# A minibinder on the strands and loops of a DUF3224 protein

The starting design is an 82-residue minibinder that lies across the strands of its target, a DUF3224 domain-containing protein. All structures and outcomes here come from computation, with no assay behind them.

Target sequence: MGRGTTATGTFELTSFQPEAIDEAPGAALGRVVITKVFTGDLAGESTVHMSSVMDVEGAPAAYVAVERFTGELAGRKGSFVFLHCAPGTAGEELAIRVVAGTGTDELAGITGSLDITRTEDGGHTYVLDYILG

Starting design: SMKLKDILRLIGEIIRANKNASIDKIEELILEFLKEVSPPGDFKVERKGDSAMGYFRGEPAFYVEQLRSGKFFYYDFEEEIE

Structure prediction before any mutation:
């Protein structure tokens, strides 16, 4: 079994751009582009392409997203894609994984998973567990 | 002071309690609420047509849009869903 390396830090959302809302009985479907800036072991920017399902109370009930990060990971330059799946069901947590085969340059061959946590002041912290090829 | 996540949840409750209101009224209620619970300058609300974007200390924090049906689409960025 290979052992991963842990990378930590913070990120901030820099924009939120809703594009289309498909409204129909039972649920609204949203499409949003989000941008982020990462600080710490990940140093760079990302763009998130999110599709969401809103429940009847107006809160997001589920979403999927693909997110391209570009920058440096522990000093290694490159890019790769995160896949988000948040099915919105009790007991099924948000899962964010590196899409195998999407790493470039010094990050070629990267795989891994990302955990994010919200702080009480609204900040975002992350823990990326990763393996390089 | 009230925590950010509770502020954003309560904004959602305000919207749901006023489902027949206009976006103008919703914006007014949100602004009145934010003045009550948050220090001046922490939140900025930018209105564009049928939508409003809320920023907390410069970072996008919530979004509300009145849909053609009259219903409101509310997005709270403090949920674990990103």
């Amino acid at each position: 079994m290979g052992r991963g390396t842990t990378a930590t830090g913070t990120f901030e959302l820099t924009s939120f751009q809703p594009e289309a809302i498909d409204e129909a009985p039972g649920a609204a479907l949203g499409r949003v582009v989000i941008t982020k800036v990462f600080t710490g072991d990940l140093a760079g920017e990302s763009t998130v392409h999110m599709s969401s399902v809103m429940d009847v109370e107006g809160a997001p009930a589920a979403y999927v997203a693909v997110e391209r990060f570009t920058g440096e990971l522990a000093g290694r330059k490159g890019s790769f894609v995160f896949l988000h799946c948040a099915p919105g069901t009790a007991g099924e947590e948000l899962a964010i994984r590196v899409v195998a085969g999407t790493g470039t340059d010094e990050l070629a061959g990267i795989t891994g998973s990302l955990d994010i946590t919200r702080t009480e002041d609204g900040g975002h912290t992350y823990v990326l567990d990763y393996i390089l090829g | 002071s009230m925590k950010l996540k509770d502020i954003l949840r309560l904004i959602g409750e305000i919207i749901r309690a006023n489902k027949n209101a206009s976006i103008d009224k919703i914006e007014e209620l949100i602004l009145e609420f934010l003045k009550e619970v948050s220090p001046p300058g922490d939140f900025k609300v930018e209105r564009k047509g049928d939508s409003a974007m809320g920023y907390f200390r410069g970072e996008p924090a919530f979004y509300v849009e009145q849909l053609r049906s009259g219903k409101f689409f509310y997005y709270d960025f403090e949920e674990e869903i990103e």

The binder's third and fourth strands supply much of the contact. Its Met53, Tyr63, Tyr75 and Phe77 gather around target Phe16, while its Leu67 and Phe73 cover target Ile21. Its C-terminal tail runs past target Arg118, which hydrogen bonds to the tail's backbone. Each trial changes the best design so far, called the template, and is judged against it.

## The patch around target Ile21

Trial 1 puts lysine in place of binder Leu67, and the predicted consequence for complex formation is a loss. The leucine, on the third strand, rests against target Ile21 and Glu23. Lysine might seem a natural partner for that glutamate, but the variant cannot be placed reliably on the target. Loss of nonpolar cover for the isoleucine is therefore only a plausible reason. Leucine stays.

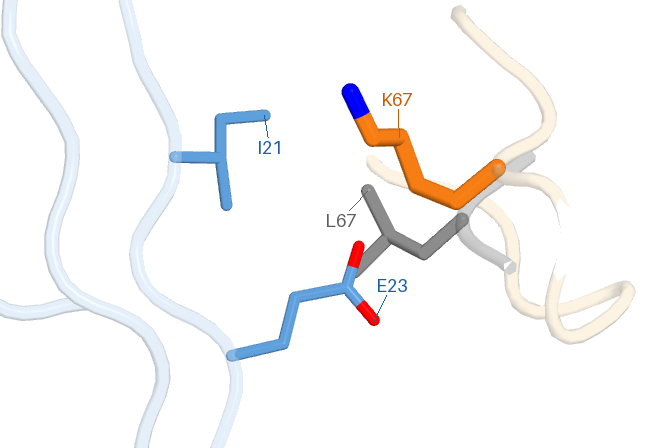
Lysine (orange) in place of binder Leu67 (gray), with target Ile21 and Glu23 in blue. Here and below, any dashes link polar atoms that lie close in one sampled model; the description keeps to bonds found in a majority of the models.

Trial 2 combines asparagine in place of Phe56 with phenylalanine in place of Leu67 on the binder, and predicted binding is far down against the template. Binder Phe56, on the second strand, only grazes target Asp121. Again the variant's position is too uncertain to read contacts from. A ring may fit the leucine's site poorly, or asparagine may unsettle the binder's own sheet, and the effects cannot be separated. Neither change is kept.

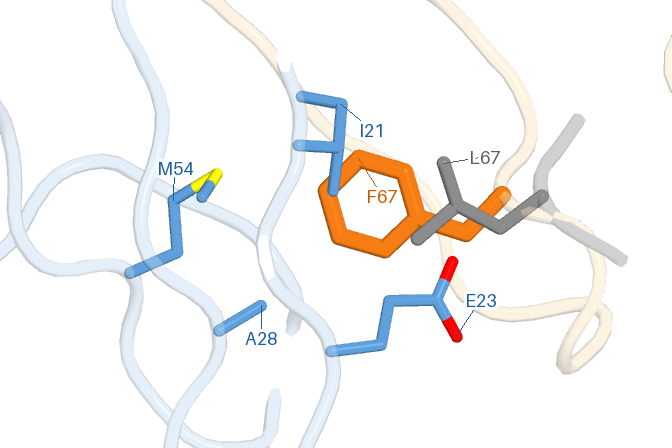
Phenylalanine in place of binder Leu67, with target Ile21, Glu23, Ala28 and Met54.

## The tail and the strand leading into it

In trial 3, the binder with leucine in place of Phe77 and isoleucine in place of Glu82 is predicted to bind far more strongly than the template. The terminal glutamate hardly reaches target Met50 and Tyr63. Isoleucine settles among target Ile34, Val48, Met50 and Tyr63, and its backbone hydrogen bonds to target Lys36. Binder Leu77 keeps the contact with target Phe16 and the backbone bond to Arg118, but leaves target Leu13.

Nearby, binder Ile81 gains a backbone bond to target Tyr63 and contact with target Ile116, while binder Glu79 loses its backbone bond to the arginine. Replacing a carboxylate with a branched hydrocarbon in a greasy pocket is an attractive explanation, though the changes arrive together. Both go into the template.

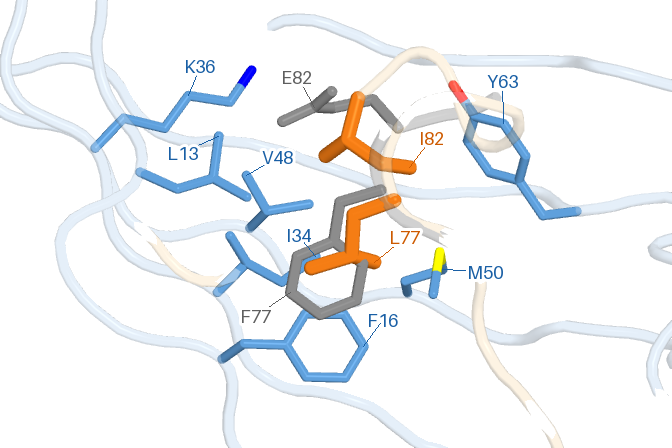
Isoleucine in place of binder Glu82 and leucine in place of Phe77, with target Leu13, Phe16, Ile34, Lys36, Val48, Met50 and Tyr63.

In trial 4, the binder bearing tyrosine in place of Glu78 is modelled to engage the target far more tightly than the template does. The glutamate forms a salt bridge with target Arg118. Tyrosine gives that up but keeps the backbone bond to the arginine, lies against target Arg118 and Gly122, and hydrogen bonds to the backbone of target Thr119. Arginine offers a broad surface as well as a charge, and a ring covering it is probably worth more here than an ion pair competing with water. Tyrosine is carried forward.

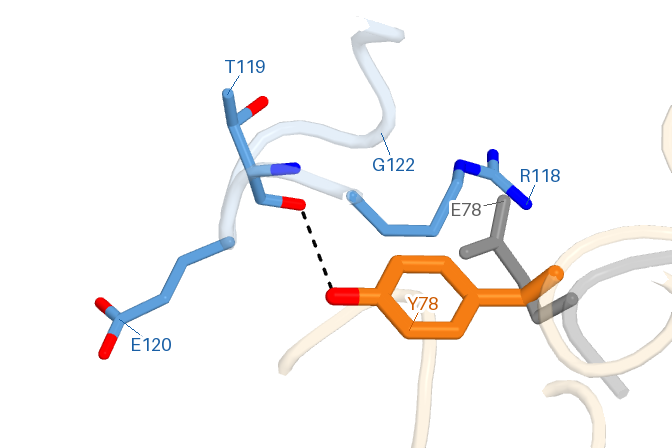
Tyrosine in place of binder Glu78, with target Arg118, Thr119, Glu120 and Gly122.

Trial 5 puts isoleucine in place of binder Phe73, for a computed gain in complex formation. From the fourth strand, the phenylalanine touches target Ile21, Ala28, Gly30 and Met54, of which isoleucine retains Ile21 and Met54. Binder Tyr75 also loses touch with target Met50. In exchange, binder Tyr74 pairs backbone to backbone with target Gly58, and the backbone of binder Arg68 bonds to target Glu23. The smaller, strand-favoring residue may let the main chains draw closer. It joins the template.

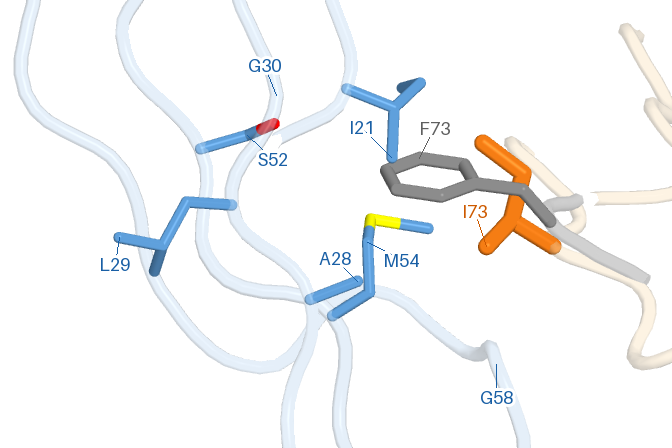
Isoleucine in place of binder Phe73, with target Ile21, Ala28, Gly30, Met54 and Gly58.

Trial 6 has phenylalanine in place of Leu4 and aspartate in place of Glu80 on the binder, and predicted binding is about flat. On the first helix, the new ring meets target Gly122 more fully than leucine does, while either acid at binder position 80 rests on target Pro60. Other contacts shuffle: binder Leu77, for example, gains target Leu13 but loses its backbone bond to target Arg118. These exchanges appear to cancel, and the template stands.

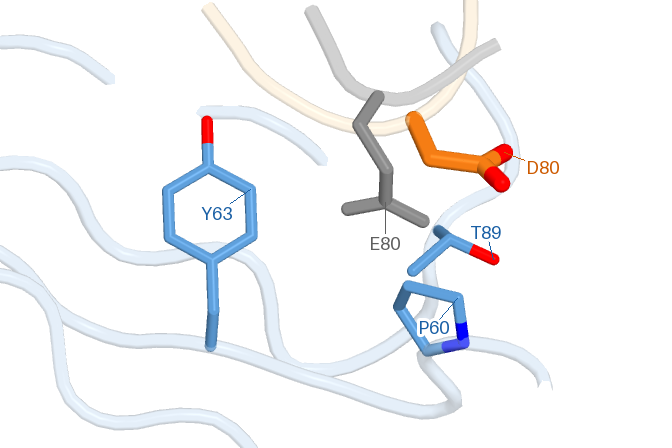
Aspartate in place of binder Glu80, with target Pro60, Tyr63 and Thr89.

Trial 7 gives the binder lysine in place of Arg16, phenylalanine in place of Tyr74 and leucine in place of Glu80, and the prediction is that it binds more strongly than the template. Where the glutamate meets only target Pro60, leucine also reaches target Met50 and Tyr63. The lysine, on the first helix, lies more fully against target Glu57, and the phenylalanine preserves the backbone pairing with target Gly58. Binder Tyr75 regains target Met50, while binder Arg68 loses its bond to target Glu23. Wider nonpolar coverage by leucine could explain the gain, but it is not tested alone. All three changes are kept.

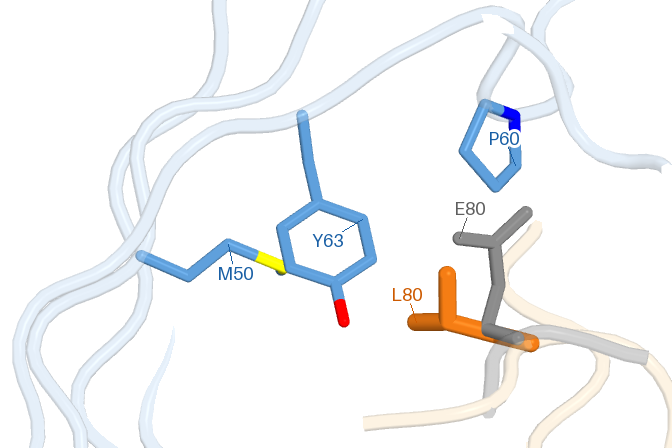
Leucine in place of binder Glu80, with target Met50, Pro60 and Tyr63.

## Around target Phe16 and Arg118

In trial 8, the binder bearing arginine in place of Leu77 is expected to hold the target far less tightly than the template does. Leucine's contact with target Phe16 and its backbone bond to target Arg118 give way to a hydrogen bond with the backbone of target Gly122. Binder Glu59 also loses its bond to target His124. The likely trouble is a charge on a nonpolar surface, close to the target's own arginine. Leucine remains.

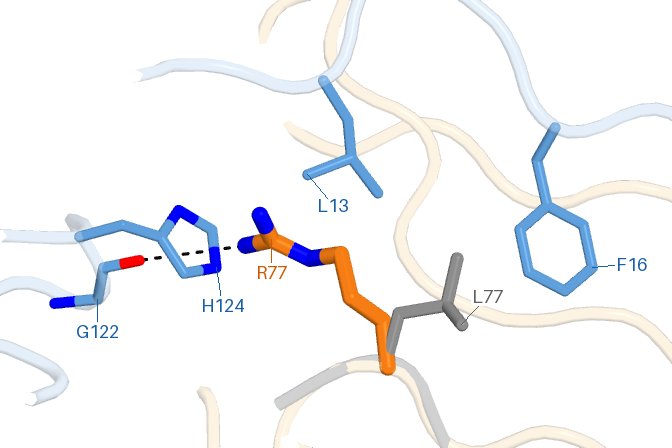
Arginine in place of binder Leu77, with target Leu13, Phe16, Gly122 and His124.

Trial 9 puts serine in place of binder Leu4 and leucine in place of Tyr75, with a large predicted loss in complex formation. The tyrosine spans target Phe16, Val32, Met50, Met54 and Pro60 and hydrogen bonds to target Ser52. Leucine reaches only Phe16 and Met54 of these and has no hydroxyl to offer. Binder Tyr63 also slips off target Phe16. Binder position 4 is marginal before and after, so I suspect the missing tyrosine, although serine could also weaken the helix. Both changes are dropped.

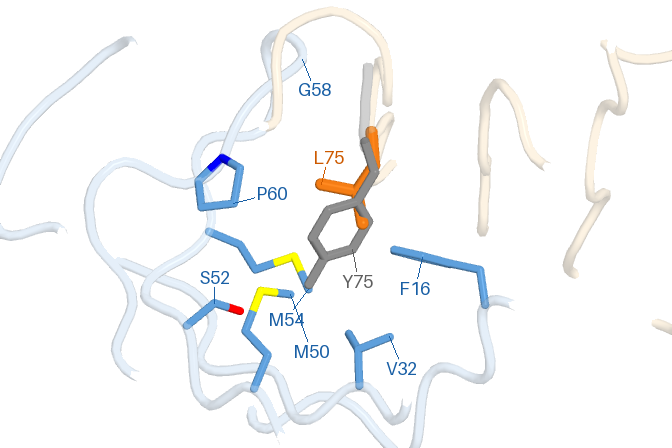
Leucine in place of binder Tyr75, with target Phe16, Val32, Met50, Ser52, Met54 and Pro60.

With aspartate in place of Glu79 on the binder in trial 10, computed binding is about level with the template. Either acid only brushes target Arg118, so shortening the side chain presumably has little to disturb. The template keeps glutamate.

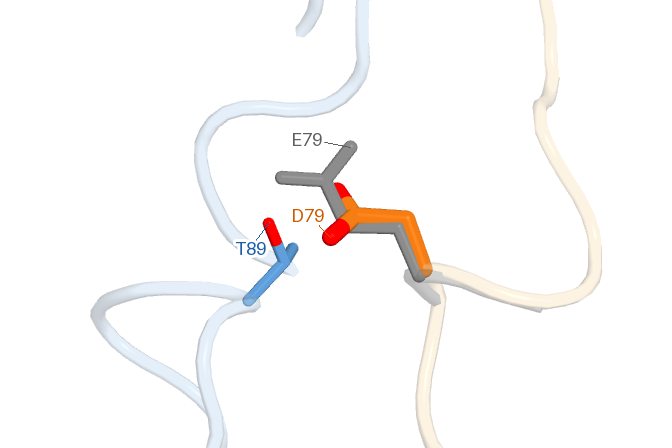
Aspartate in place of binder Glu79, with target Thr89.

The trial 11 variant, with glutamate in place of binder Tyr78 and proline in place of Ile81, is predicted to bind less strongly than the template. Glutamate restores the salt bridge to target Arg118 but gives up the ring's packing and the hydrogen bonds made at that position. Proline keeps the backbone bond to target Tyr63 and contact with target Leu94, and leans on that tyrosine instead of target Ile116. Undoing trial 4 probably costs something, while proline's share is unknown. Neither change is retained.

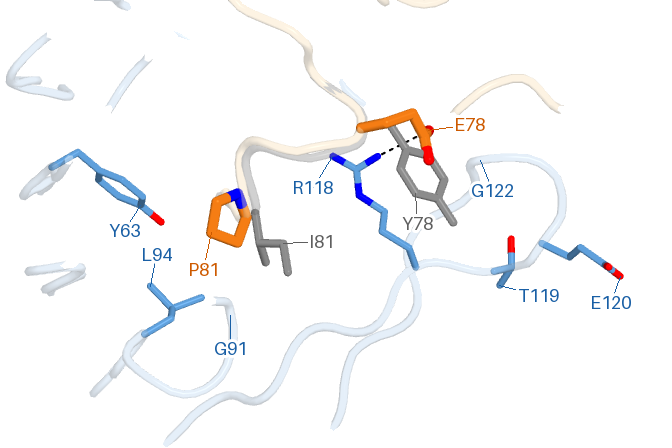
Proline in place of binder Ile81 and glutamate in place of Tyr78, with target Tyr63, Leu94, Arg118, Thr119 and Gly122.

## The binder's sheet and the target strand around Leu13

In trial 12, the binder bearing glutamine in place of Met53 and tyrosine in place of Phe74 is modelled to engage the target about as tightly as the template. On the second strand, methionine's packing against target Phe16 becomes a hydrogen bond to that residue's backbone. Binder position 74 pairs with target Gly58 through the main chain, which either ring allows. The template is unchanged.

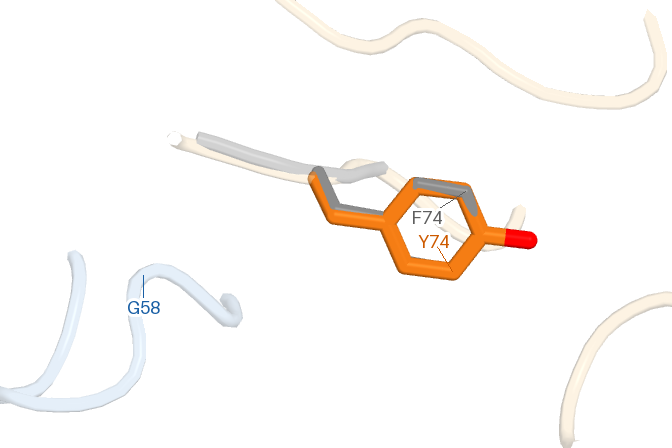
Tyrosine in place of binder Phe74, with target Gly58.

Trial 13 takes glutamine in place of binder Met53 alone, and it makes essentially no difference to predicted complex formation. The same swap of packing for a hydrogen bond occurs at target Phe16, apparently an even trade. Read with trial 12, this suggests that a hydroxyl at binder position 74 matters little too. Methionine stays.

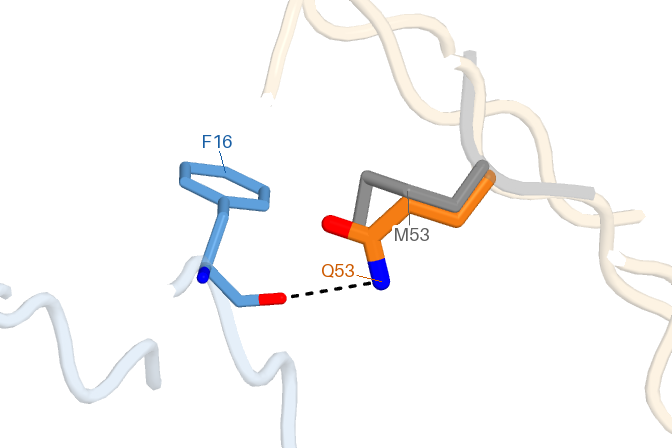
Glutamine in place of binder Met53, with target Phe16.

Leucine in place of Phe56 on the binder, in trial 14, leaves predicted binding about flat. Both side chains merely skim target Asp121, so the ring seems dispensable when another hydrophobic residue replaces it. That does not settle the role of the polar asparagine in trial 2. The change is not adopted.

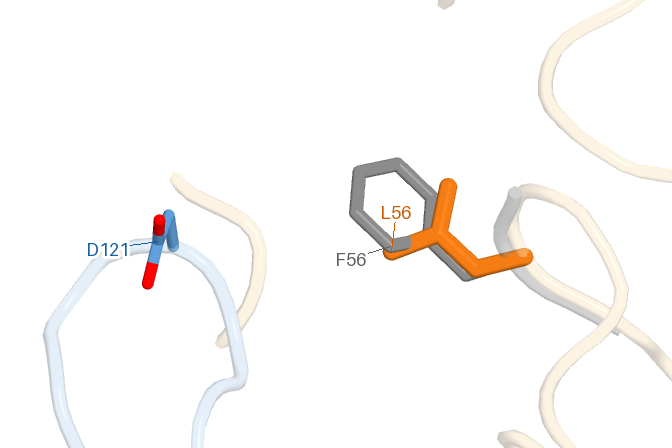
Leucine in place of binder Phe56, with target Asp121.

In trial 15, the variant with methionine in place of binder Pro60 is computed to bind less strongly than the template. Both residues lie along target Leu13, Thr14, Ser15 and Phe16. The difference shows next door on the third strand, where binder Glu59 loses its packing on target Leu13 and its hydrogen bonds to that residue's backbone and to target His124. Proline's restricted backbone may hold its neighbor in position, and it stays.

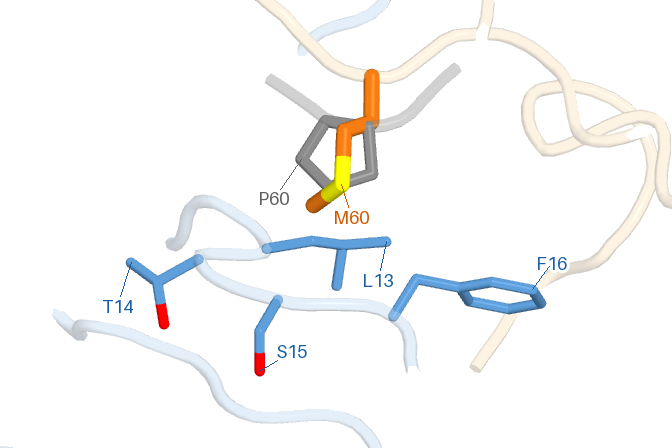
Methionine in place of binder Pro60, with target Leu13, Thr14, Ser15 and Phe16.

## Contacts from the binder's first helix and tail

In trial 16, the binder bearing methionine in place of Leu4 is expected to engage the target about as tightly as the template does. Each makes only glancing contact with the target loop from Glu120 to Gly122, which suggests that little depends on this side chain. Leucine is retained.

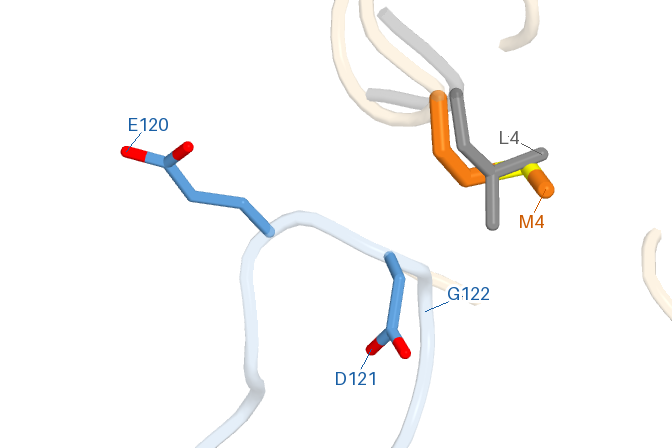
Methionine in place of binder Leu4, with target Glu120, Asp121 and Gly122.

Trial 17 gives the binder lysine in place of Leu4, aspartate in place of Phe74 and tyrosine in place of Ile82, for a predicted loss in complex formation. Lysine adds a hydrogen bond to the backbone of target Gly122, and aspartate keeps the pairing with target Gly58. Tyrosine, however, leaves the isoleucine's pocket and the backbone bond to target Lys36, lying instead on target Ile116 and Arg118. Binder Leu77 loses its bond to that arginine, and binder Ile81 leaves target Leu94. The ring may be too large for the pocket, though aspartate, a poor strand former, could contribute. None of these changes is kept.

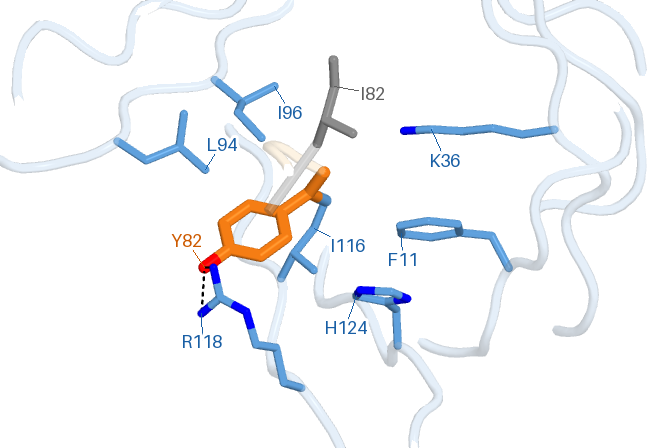
Tyrosine in place of binder Ile82, with target Phe11, Lys36, Leu94, Ile116 and Arg118.

## The whole interface

The best design is the one from trial 7, predicted to bind far more strongly than the start. It differs by binder Lys16, Ile73, Phe74, Leu77, Tyr78, Leu80 and Ile82, and its interface is modelled with confidence.

Final design: SMKLKDILRLIGEIIKANKNASIDKIEELILEFLKEVSPPGDFKVERKGDSAMGYFRGEPAFYVEQLRSGKFIFYDLYELII

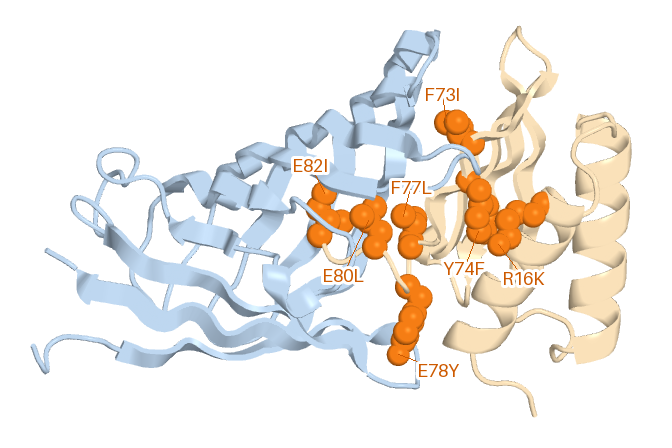
The whole final complex, with the target pale blue, the binder pale orange and side chains that differ from the start as orange spheres.

The predictions favor a binder that covers the target's nonpolar strand surface while its backbone hydrogen bonds to target Lys36, Gly58, Tyr63 and Arg118. Single changes give the clearest support to tyrosine at binder position 78, against target Arg118, and to aliphatic residues at 67 and 73, over target Ile21. They also support a nonpolar residue at 77, on target Phe16, and proline at 60, beside the binder's hydrogen-bonding Glu59. Combined changes point, less directly, to tyrosine at binder position 75, reaching target Ser52, and to leucine at 80 and isoleucine at 82, around target Met50 and Tyr63.

Binder positions 4, 53, 56, 74 and 79 tolerate modest substitutions with little predicted effect. The predictions argue against positive charge at binder positions 67 and 77 and against trading the ring at 78 for a salt bridge. More tentatively, they disfavor shrinking the side chain at 75 or putting an acid or a bulky ring at 82.